# Mutations in a minibinder against ATP synthase subunit delta

The binder covered a mostly helical surface of ATP synthase subunit delta from Eubacteriales, where a patch of hydrophobic side chains lay among acidic residues, polar amides and an arginine. The effects reported here come from predicted structures and computed outcomes, so real binding may differ.

Target sequence, possibly a single domain of the protein: MTATTAKYVRVLWELNAPVEDLENAAQIYQESPELQRVLTDPSVYKEEKHAVVDRIFPEKKLQNFMKILCDYSDVEYLEEIVEEYKMYANEHQSVVNATLRYVTAPDDNQLEGIKKFLLEEFDAHQVELEMIRDERLVGGFVLTANGREWDWSISGRIRGMQEQLGMVQSHHAEV

Starting minibinder, 67 residues: GMDVDKYWKFFEDEVEEYKSGEDPEFMKQILRLAAIALQNLAQSPKMDEETRKKLRELVDYIRKALQ

In silico complex, binder last:
Amino acid sequence: MTATTAKYVRVLWELNAPVEDLENAAQIYQESPELQRVLTDPSVYKEEKHAVVDRIFPEKKLQNFMKILCDYSDVEYLEEIVEEYKMYANEHQSVVNATLRYVTAPDDNQLEGIKKFLLEEFDAHQVELEMIRDERLVGGFVLTANGREWDWSISGRIRGMQEQLGMVQSHHAEV
Amino acid sequence: GMDVDKYWKFFEDEVEEYKSGEDPEFMKQILRLAAIALQNLAQSPKMDEETRKKLRELVDYIRKALQ
């Protein structure tokens, strides 16, 4: 990956550009010699290249990115940039796979909060959440992901309180 | 896969703008370029048949508007 390609990959990442939109754009460009000729011809005014981009590609993020490539005469690298972005996104746009154990299923707000927590905790772009009803829980949730566990169950909270308070049970100590 | 319905909606709006008559020679050249690009895309061996059919129909729609 060249230094030029690397900077465009980072721009696309910061924009959170959808890989599929970029793949389609690269294919449209590769399959159209007429489009290639227009966007790479130095005698075509910048404003004309921009107008073509704005009317060929439906996605706003893609339009803006393609105009940058035209302005810097880097459109010829589009296929390489997209392939490197796909590889970069696969490496960094990690799908966090998680399991949520519950007795009462989370409502939509709780579910969105759990997903947001996972995205932030793992610096991920996508969550695959398996939901498992577990009758052994008293209540609350137990979340596991990548060998880590967050015990938000009632049983876990009660046990933590008992240990923190140093509760002493003389009941049944001898009999 | 490709979201062909997004392309359909986008180019339907482009064709309606062309029919409105604002800057018709420029819009005609743009839509000719789009039809060629979409036709080439529809011929890709990686394209599923349902998507390919929808793209071909879109190309026909654009080309009819240019006649």

On the binder's first helix, Tyr7, Phe10 and Phe11 lay against target Ile28 and the stretch from Arg55 to Pro58. Binder Lys6 formed salt bridges with target Asp21 and Glu59, as did binder Glu14 and Glu17 with target Arg55. The second helix ran from binder Phe26, on target Ala51, to binder Leu41, on target Gln27 and Ile28. Each round was built on and compared with the baseline, the best design up to that point.

## Round 1: E14A and L38F

Together, E14A and L38F were predicted to improve binding. Alanine at binder position 14 gave up the salt bridge to target Arg55, while Phe38 on the second helix reached target Ile28, where leucine had made no lasting contact. Binder Phe26, Ile30 and Leu33 gained contacts, and Met2, Lys6 and Phe11 lost some. Added hydrophobic packing may have outweighed the lost charge pair, but neither mutation was tested alone. Both entered the baseline.

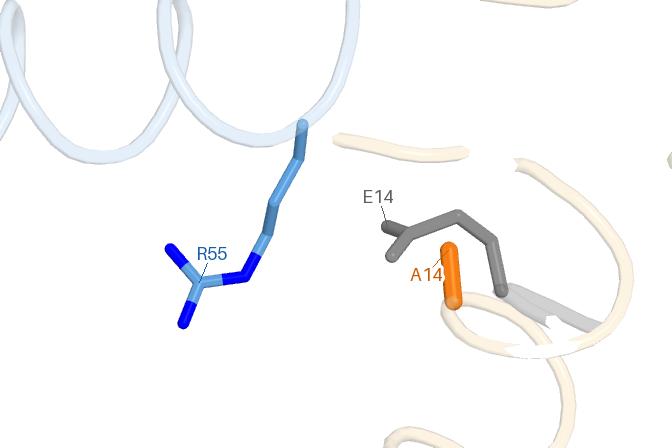
E14A beside target Arg55, with the old side chain in gray, the new one in orange and the target in blue. These views use one predicted model apiece and draw its polar contacts as dashes; the text counts only contacts that most of the models share.

## Round 2: E17Y

E17Y was predicted to be very damaging and was dropped. Glu17, on the binder's first helix, had supplied the remaining salt bridge to target Arg55, and with tyrosine the binder could not be placed reliably. Round-for-round charge loss need not have been the cause, since the bulky ring may simply have fitted poorly.

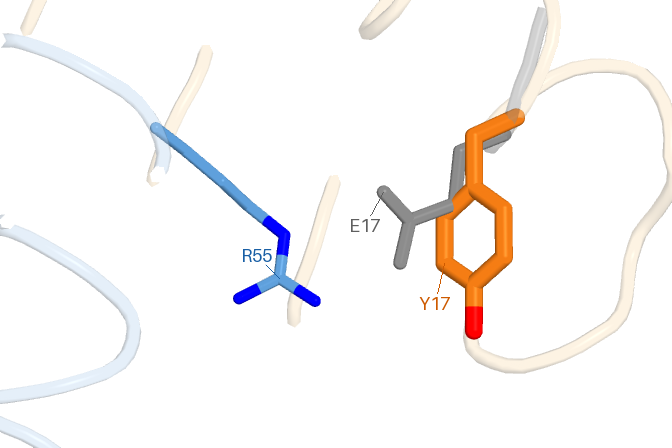
E17Y near target Arg55, overlaid on the baseline pose.

## Round 3: L41Y

With L41Y, computed binding went down sharply, so leucine stayed. Binder Leu41 had rested against target Gln27, whereas the variant had no dependable position on the target. This end of the second helix probably lacked room for a rigid aromatic ring.

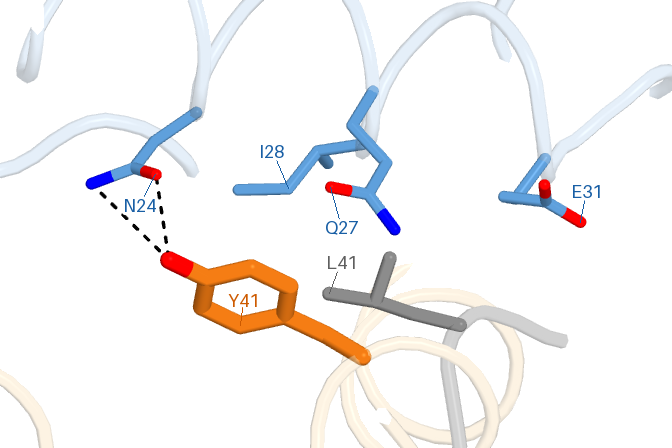
L41Y with target Asn24, Gln27, Ile28 and Glu31.

## Round 4: M27W

M27W was predicted to impair binding severely and was not kept. Met27, on the binder's second helix, had lain along target Arg55. The variant's complex was too uncertain to interpret, though a broad indole may have been unable to fit where flexible methionine did.

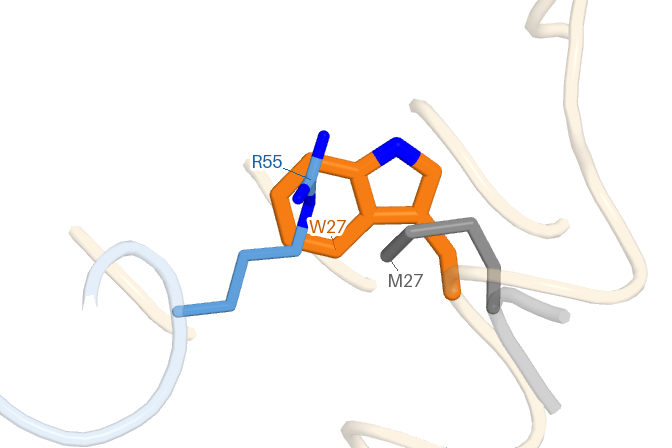
M27W beside target Arg55, superimposed on the baseline pose.

## Round 5: Y7H and F10Q

Pairing Y7H with F10Q greatly reduced predicted binding, and the baseline stood. Binder Tyr7 had touched target Ile28 and Pro58, and binder Phe10 had covered target Arg55 through Pro58. No clear binding mode remained. Both replacements brought more polarity to a largely hydrophobic surface, but their effects could not be separated.

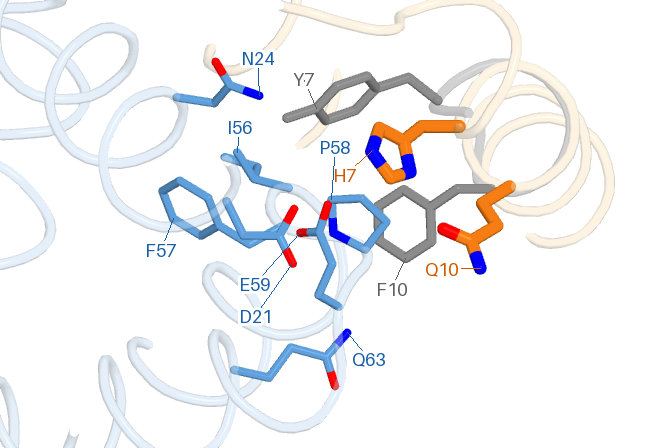
Y7H and F10Q on the baseline pose, with target residues including Ile56, Phe57 and Pro58.

## Round 6: M2Q

M2Q was predicted to be very harmful and was set aside. Met2, in the binder's N-terminal loop, had leaned on target Asn24 and Ile28, and the variant could not be positioned with confidence. Glutamine has a similar length, so methionine's nonpolar character probably mattered.

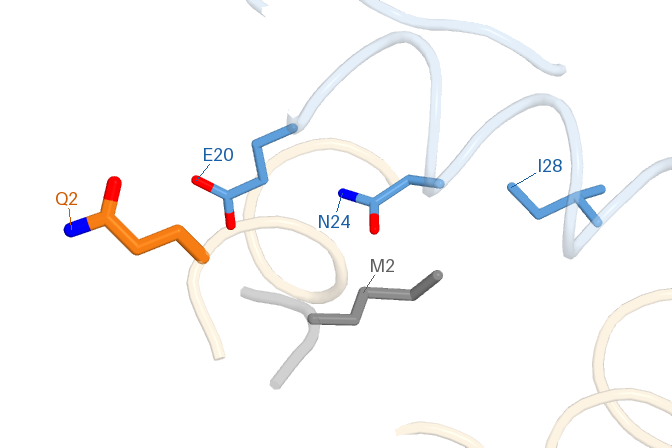
M2Q overlaid on the baseline pose near target Glu20, Asn24 and Ile28.

## Round 7: G1M and N40Q

Computed binding went down with G1M and N40Q, and neither was retained. Binder residue 1 only grazed the target in either form. Binder Asn40 had hydrogen-bonded to the backbone of target Glu31 and to Glu34, whereas the longer glutamine bonded to target Ser32 and touched Pro33. The shifted amide may explain the loss, although N40Q was not tested alone.

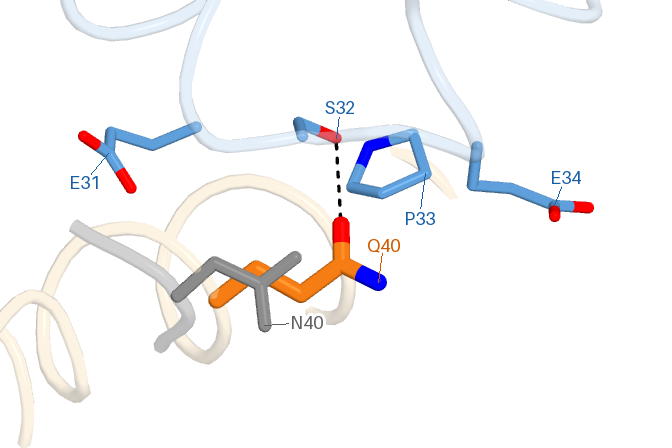
N40Q with target Glu31, Ser32, Pro33 and Glu34.

## Round 8: L33E

L33E was predicted to be highly damaging, leaving the baseline as it was. From the middle of the second helix, binder Leu33 had nestled among target Glu34, Leu35, Val38, Val52 and Ile56. Glutamate yielded no trustworthy complex, plausibly because it put a negative charge into a hydrophobic patch beside another acid.

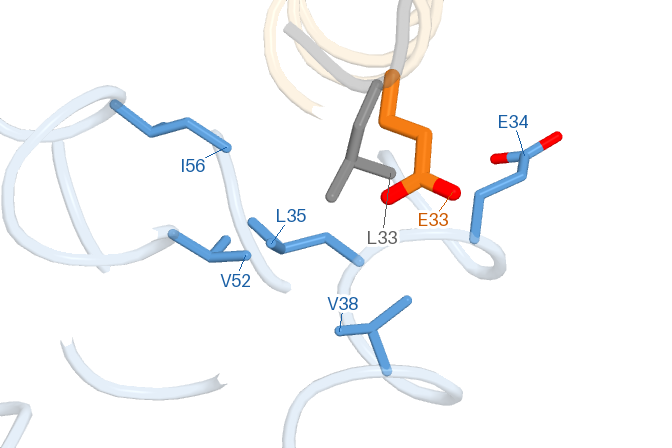
L33E on the baseline pose among target Glu34, Leu35, Val38, Val52 and Ile56.

## Round 9: M2L and I36Q

The combination of M2L and I36Q was predicted to impair binding and was discarded. Binder Leu2 kept methionine's contact with target Asn24 but missed Ile28. On the second helix, Gln36 lost isoleucine's packing against target Glu34, and binder Phe26, Ile30 and Leu33 also shed contacts. Either mutation could have been responsible.

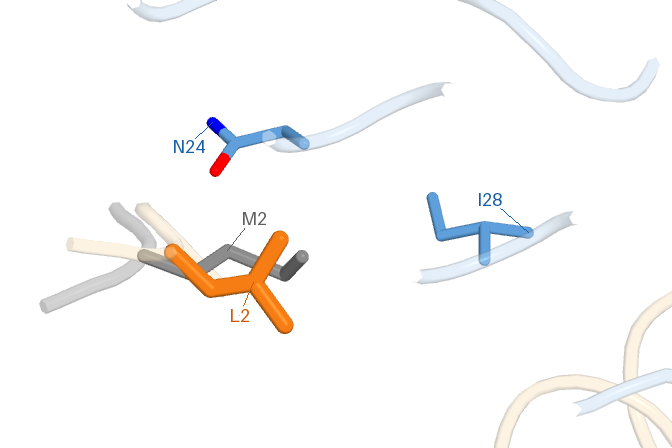
M2L beside target Asn24 and Ile28.

## Round 10: Y7F and F10Y

Predicted binding was much reduced by Y7F with F10Y, so neither was carried forward. The pair removed a hydroxyl from the binder ring on target Ile28 and Pro58 and added one to the ring over target Arg55 through Pro58. Despite the conservative chemistry, the binder's placement became uncertain, and this round could not show which change was to blame.

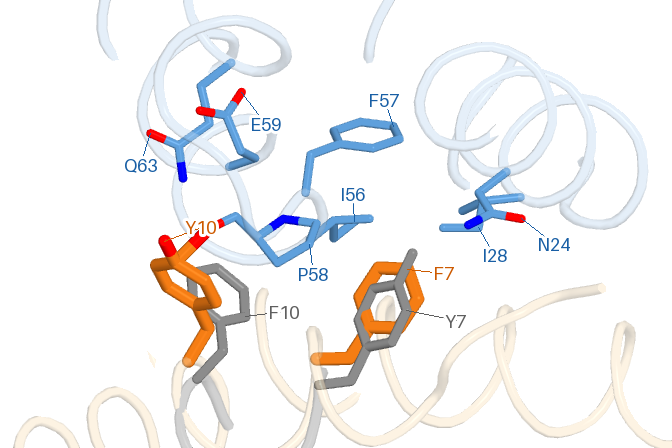
Y7F and F10Y with target residues including Ile28, Ile56, Phe57 and Pro58.

## Round 11: F10Y

F10Y alone was predicted to be very harmful and was rejected. Again no reliable complex emerged, perhaps because the hydroxyl crowded the target segment from Arg55 to Pro58. This mutation could account for the previous result, leaving the effect of Y7F unknown.

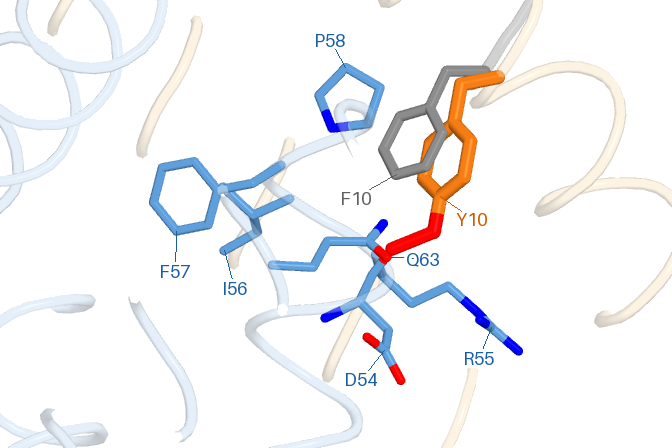
F10Y beside target Asp54 through Pro58 and Gln63.

## Round 12: F10G

With F10G, computed binding went up substantially, and the variant became the baseline. Glycine kept none of phenylalanine's contacts with target Arg55 through Pro58. Binder Phe11 regained target Ile56, while binder Lys6 lost its salt bridge to target Glu59.

These contacts did not explain so large a gain. One reading, consistent with the tyrosine and glutamine variants, was that a sizeable side chain here hindered the helix from settling against the target.

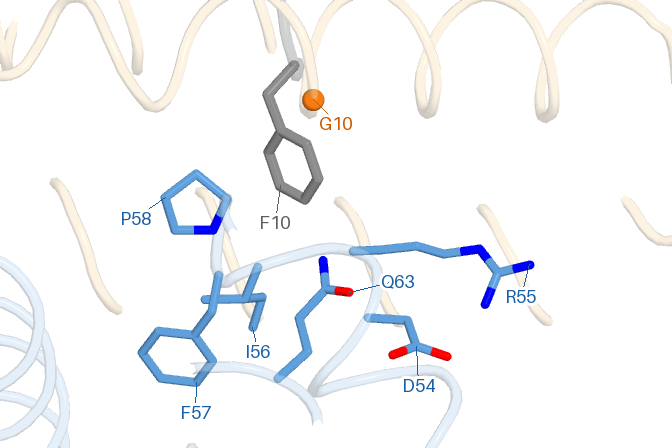
F10G beside target Asp54 through Pro58 and Gln63.

## Round 13: F11V

F11V was predicted to be advantageous and joined the baseline. Binder Phe11 had pressed on target Ile56, whereas valine only brushed Arg55. Binder Met2 and Phe38 also lost target Ile28, and binder Met27 lost target Arg55. The contacts offered no explanation, though less bulk on this part of the first helix may again have eased the fit.

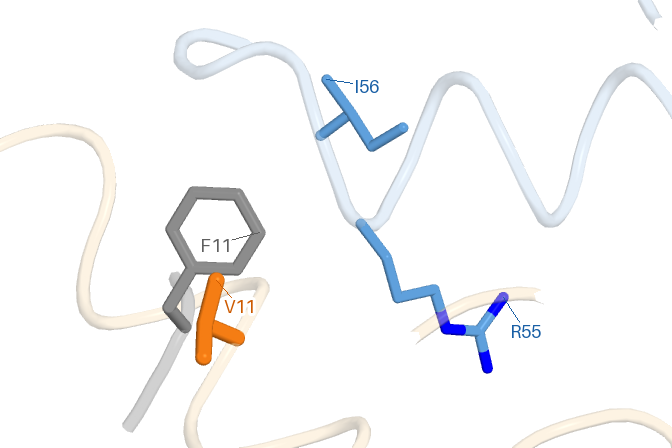
F11V near target Arg55 and Ile56.

## Round 14: E17R

E17R left predicted binding essentially unchanged, and glutamate stayed. The salt bridge to target Arg55 gave way to neighbouring positive charges, but binder Asp13 took over the pairing and binder Met27 returned to that arginine. This rearrangement may have compensated. Tyrosine's earlier penalty might therefore have reflected its shape, or the different baseline.

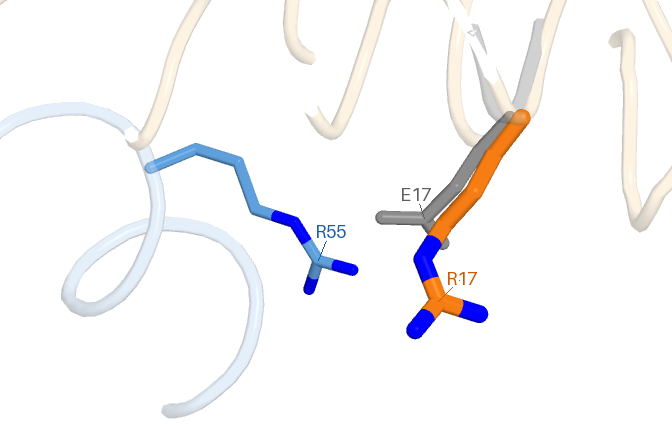
E17R beside target Arg55.

## Round 15: A34I

A34I was predicted to be tolerated, with no gain, and was not adopted. On the binder's second helix, isoleucine preserved alanine's contact with target Ile56 and added Arg55, which binder Met27 also touched again. There appeared to be room for a larger hydrophobic group, but little need for one.

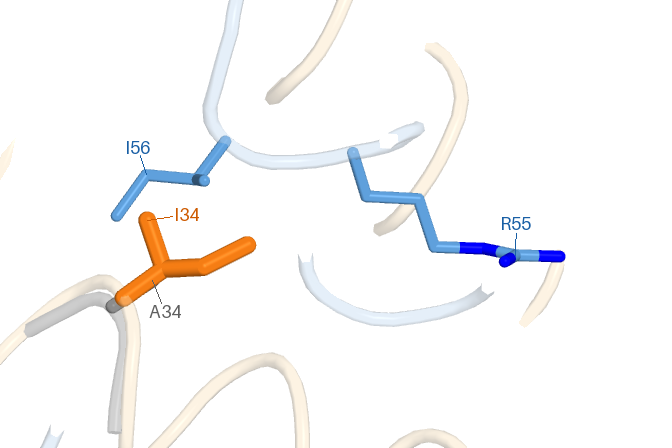
A34I with target Arg55 and Ile56.

## Round 16: L41M

Computed binding held about level with L41M, so the baseline kept leucine. Methionine met the same target residues, Gln27 and Ile28, and binder Gly1 gained backbone hydrogen bonds to target Glu20 and Asn24. A flexible nonpolar chain seemed to fit where tyrosine had not.

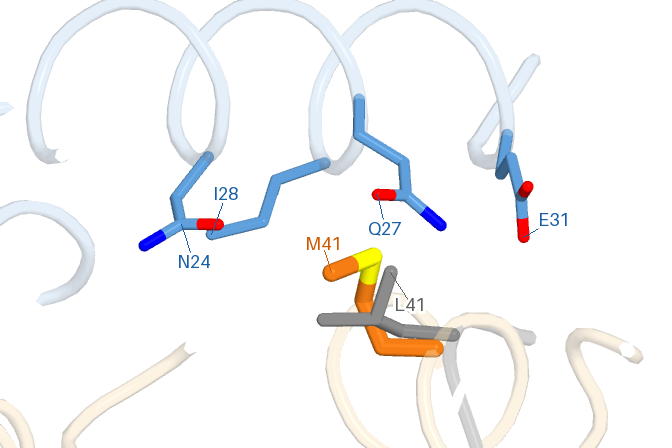
L41M with target Asn24, Gln27, Ile28 and Glu31.

## Round 17: F26H

F26H was predicted to be harmless but no better, and was left out. Phe26, early in the binder's second helix, had rested on target Glu48 and Ala51, which histidine only skimmed. That packing probably contributed little.

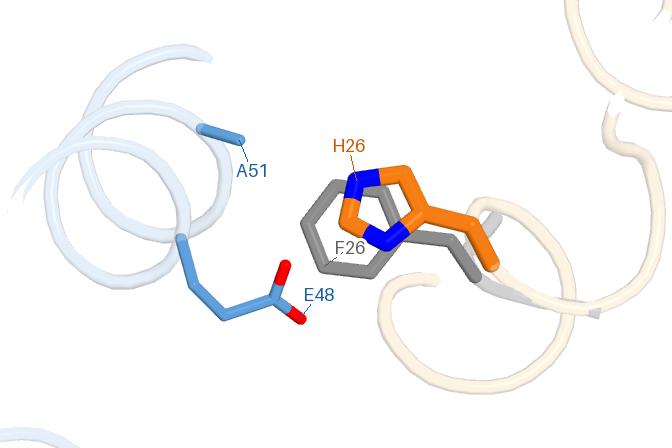
F26H near target Glu48 and Ala51.

## Round 18: M2R

M2R was predicted to impair binding greatly, and methionine remained. Arginine kept the contact with target Asn24 and added hydrogen bonds to Asn24 and Gln27, so the contacts alone did not explain the drop. As with glutamine, the cost of drawing a polar group out of water may have exceeded any return.

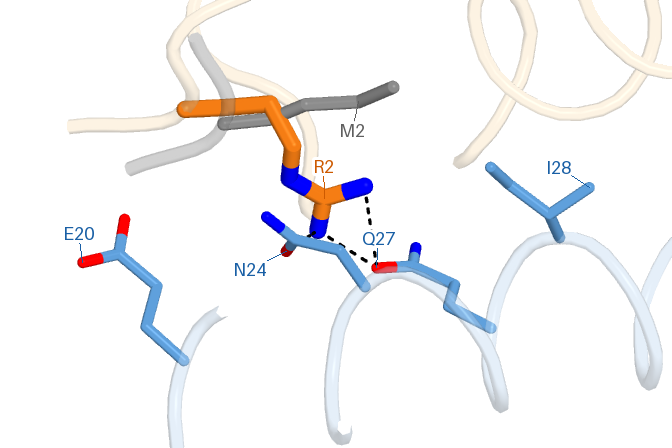
M2R with target Glu20, Asn24, Gln27 and Ile28.

## The design with F10G, F11V, E14A and L38F

The best design overall came from round 13, and its predicted binding was much improved over the start, with a confidently modelled interface.

Final sequence: GMDVDKYWKGVEDAVEEYKSGEDPEFMKQILRLAAIAFQNLAQSPKMDEETRKKLRELVDYIRKALQ

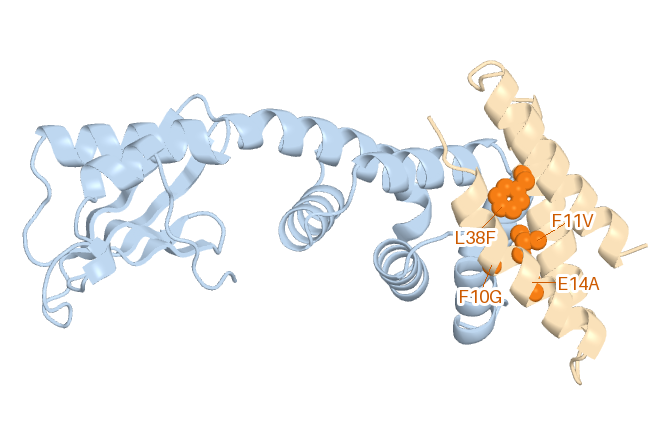
The whole final complex, with the target in pale blue, the binder in pale orange and side chains that differ from the start as orange spheres.

## What the predictions favored

The predictions favored a second helix with nonpolar side chains against the target: Leu33 by target Val38 and Val52, and leucine or methionine at position 41 on target Gln27 and Ile28. Binder Ile30, Ile36, Tyr7 and Asn40 also carried the modelled interface, the last through a hydrogen bond to the backbone of target Glu31, although none was varied alone. Binder Lys6 and Glu17 paired with target Asp21 and Arg55, but arginine was tolerated at position 17.

Methionine was preferred at binder position 2, and smaller residues on the first helix, with glycine at 10 and valine at 11. Ala14 and Phe38 were supported only as a pair. The changes to avoid were a negative charge at 33, polar or charged side chains at 2, tyrosine at 10, 17 or 41, and tryptophan at 27.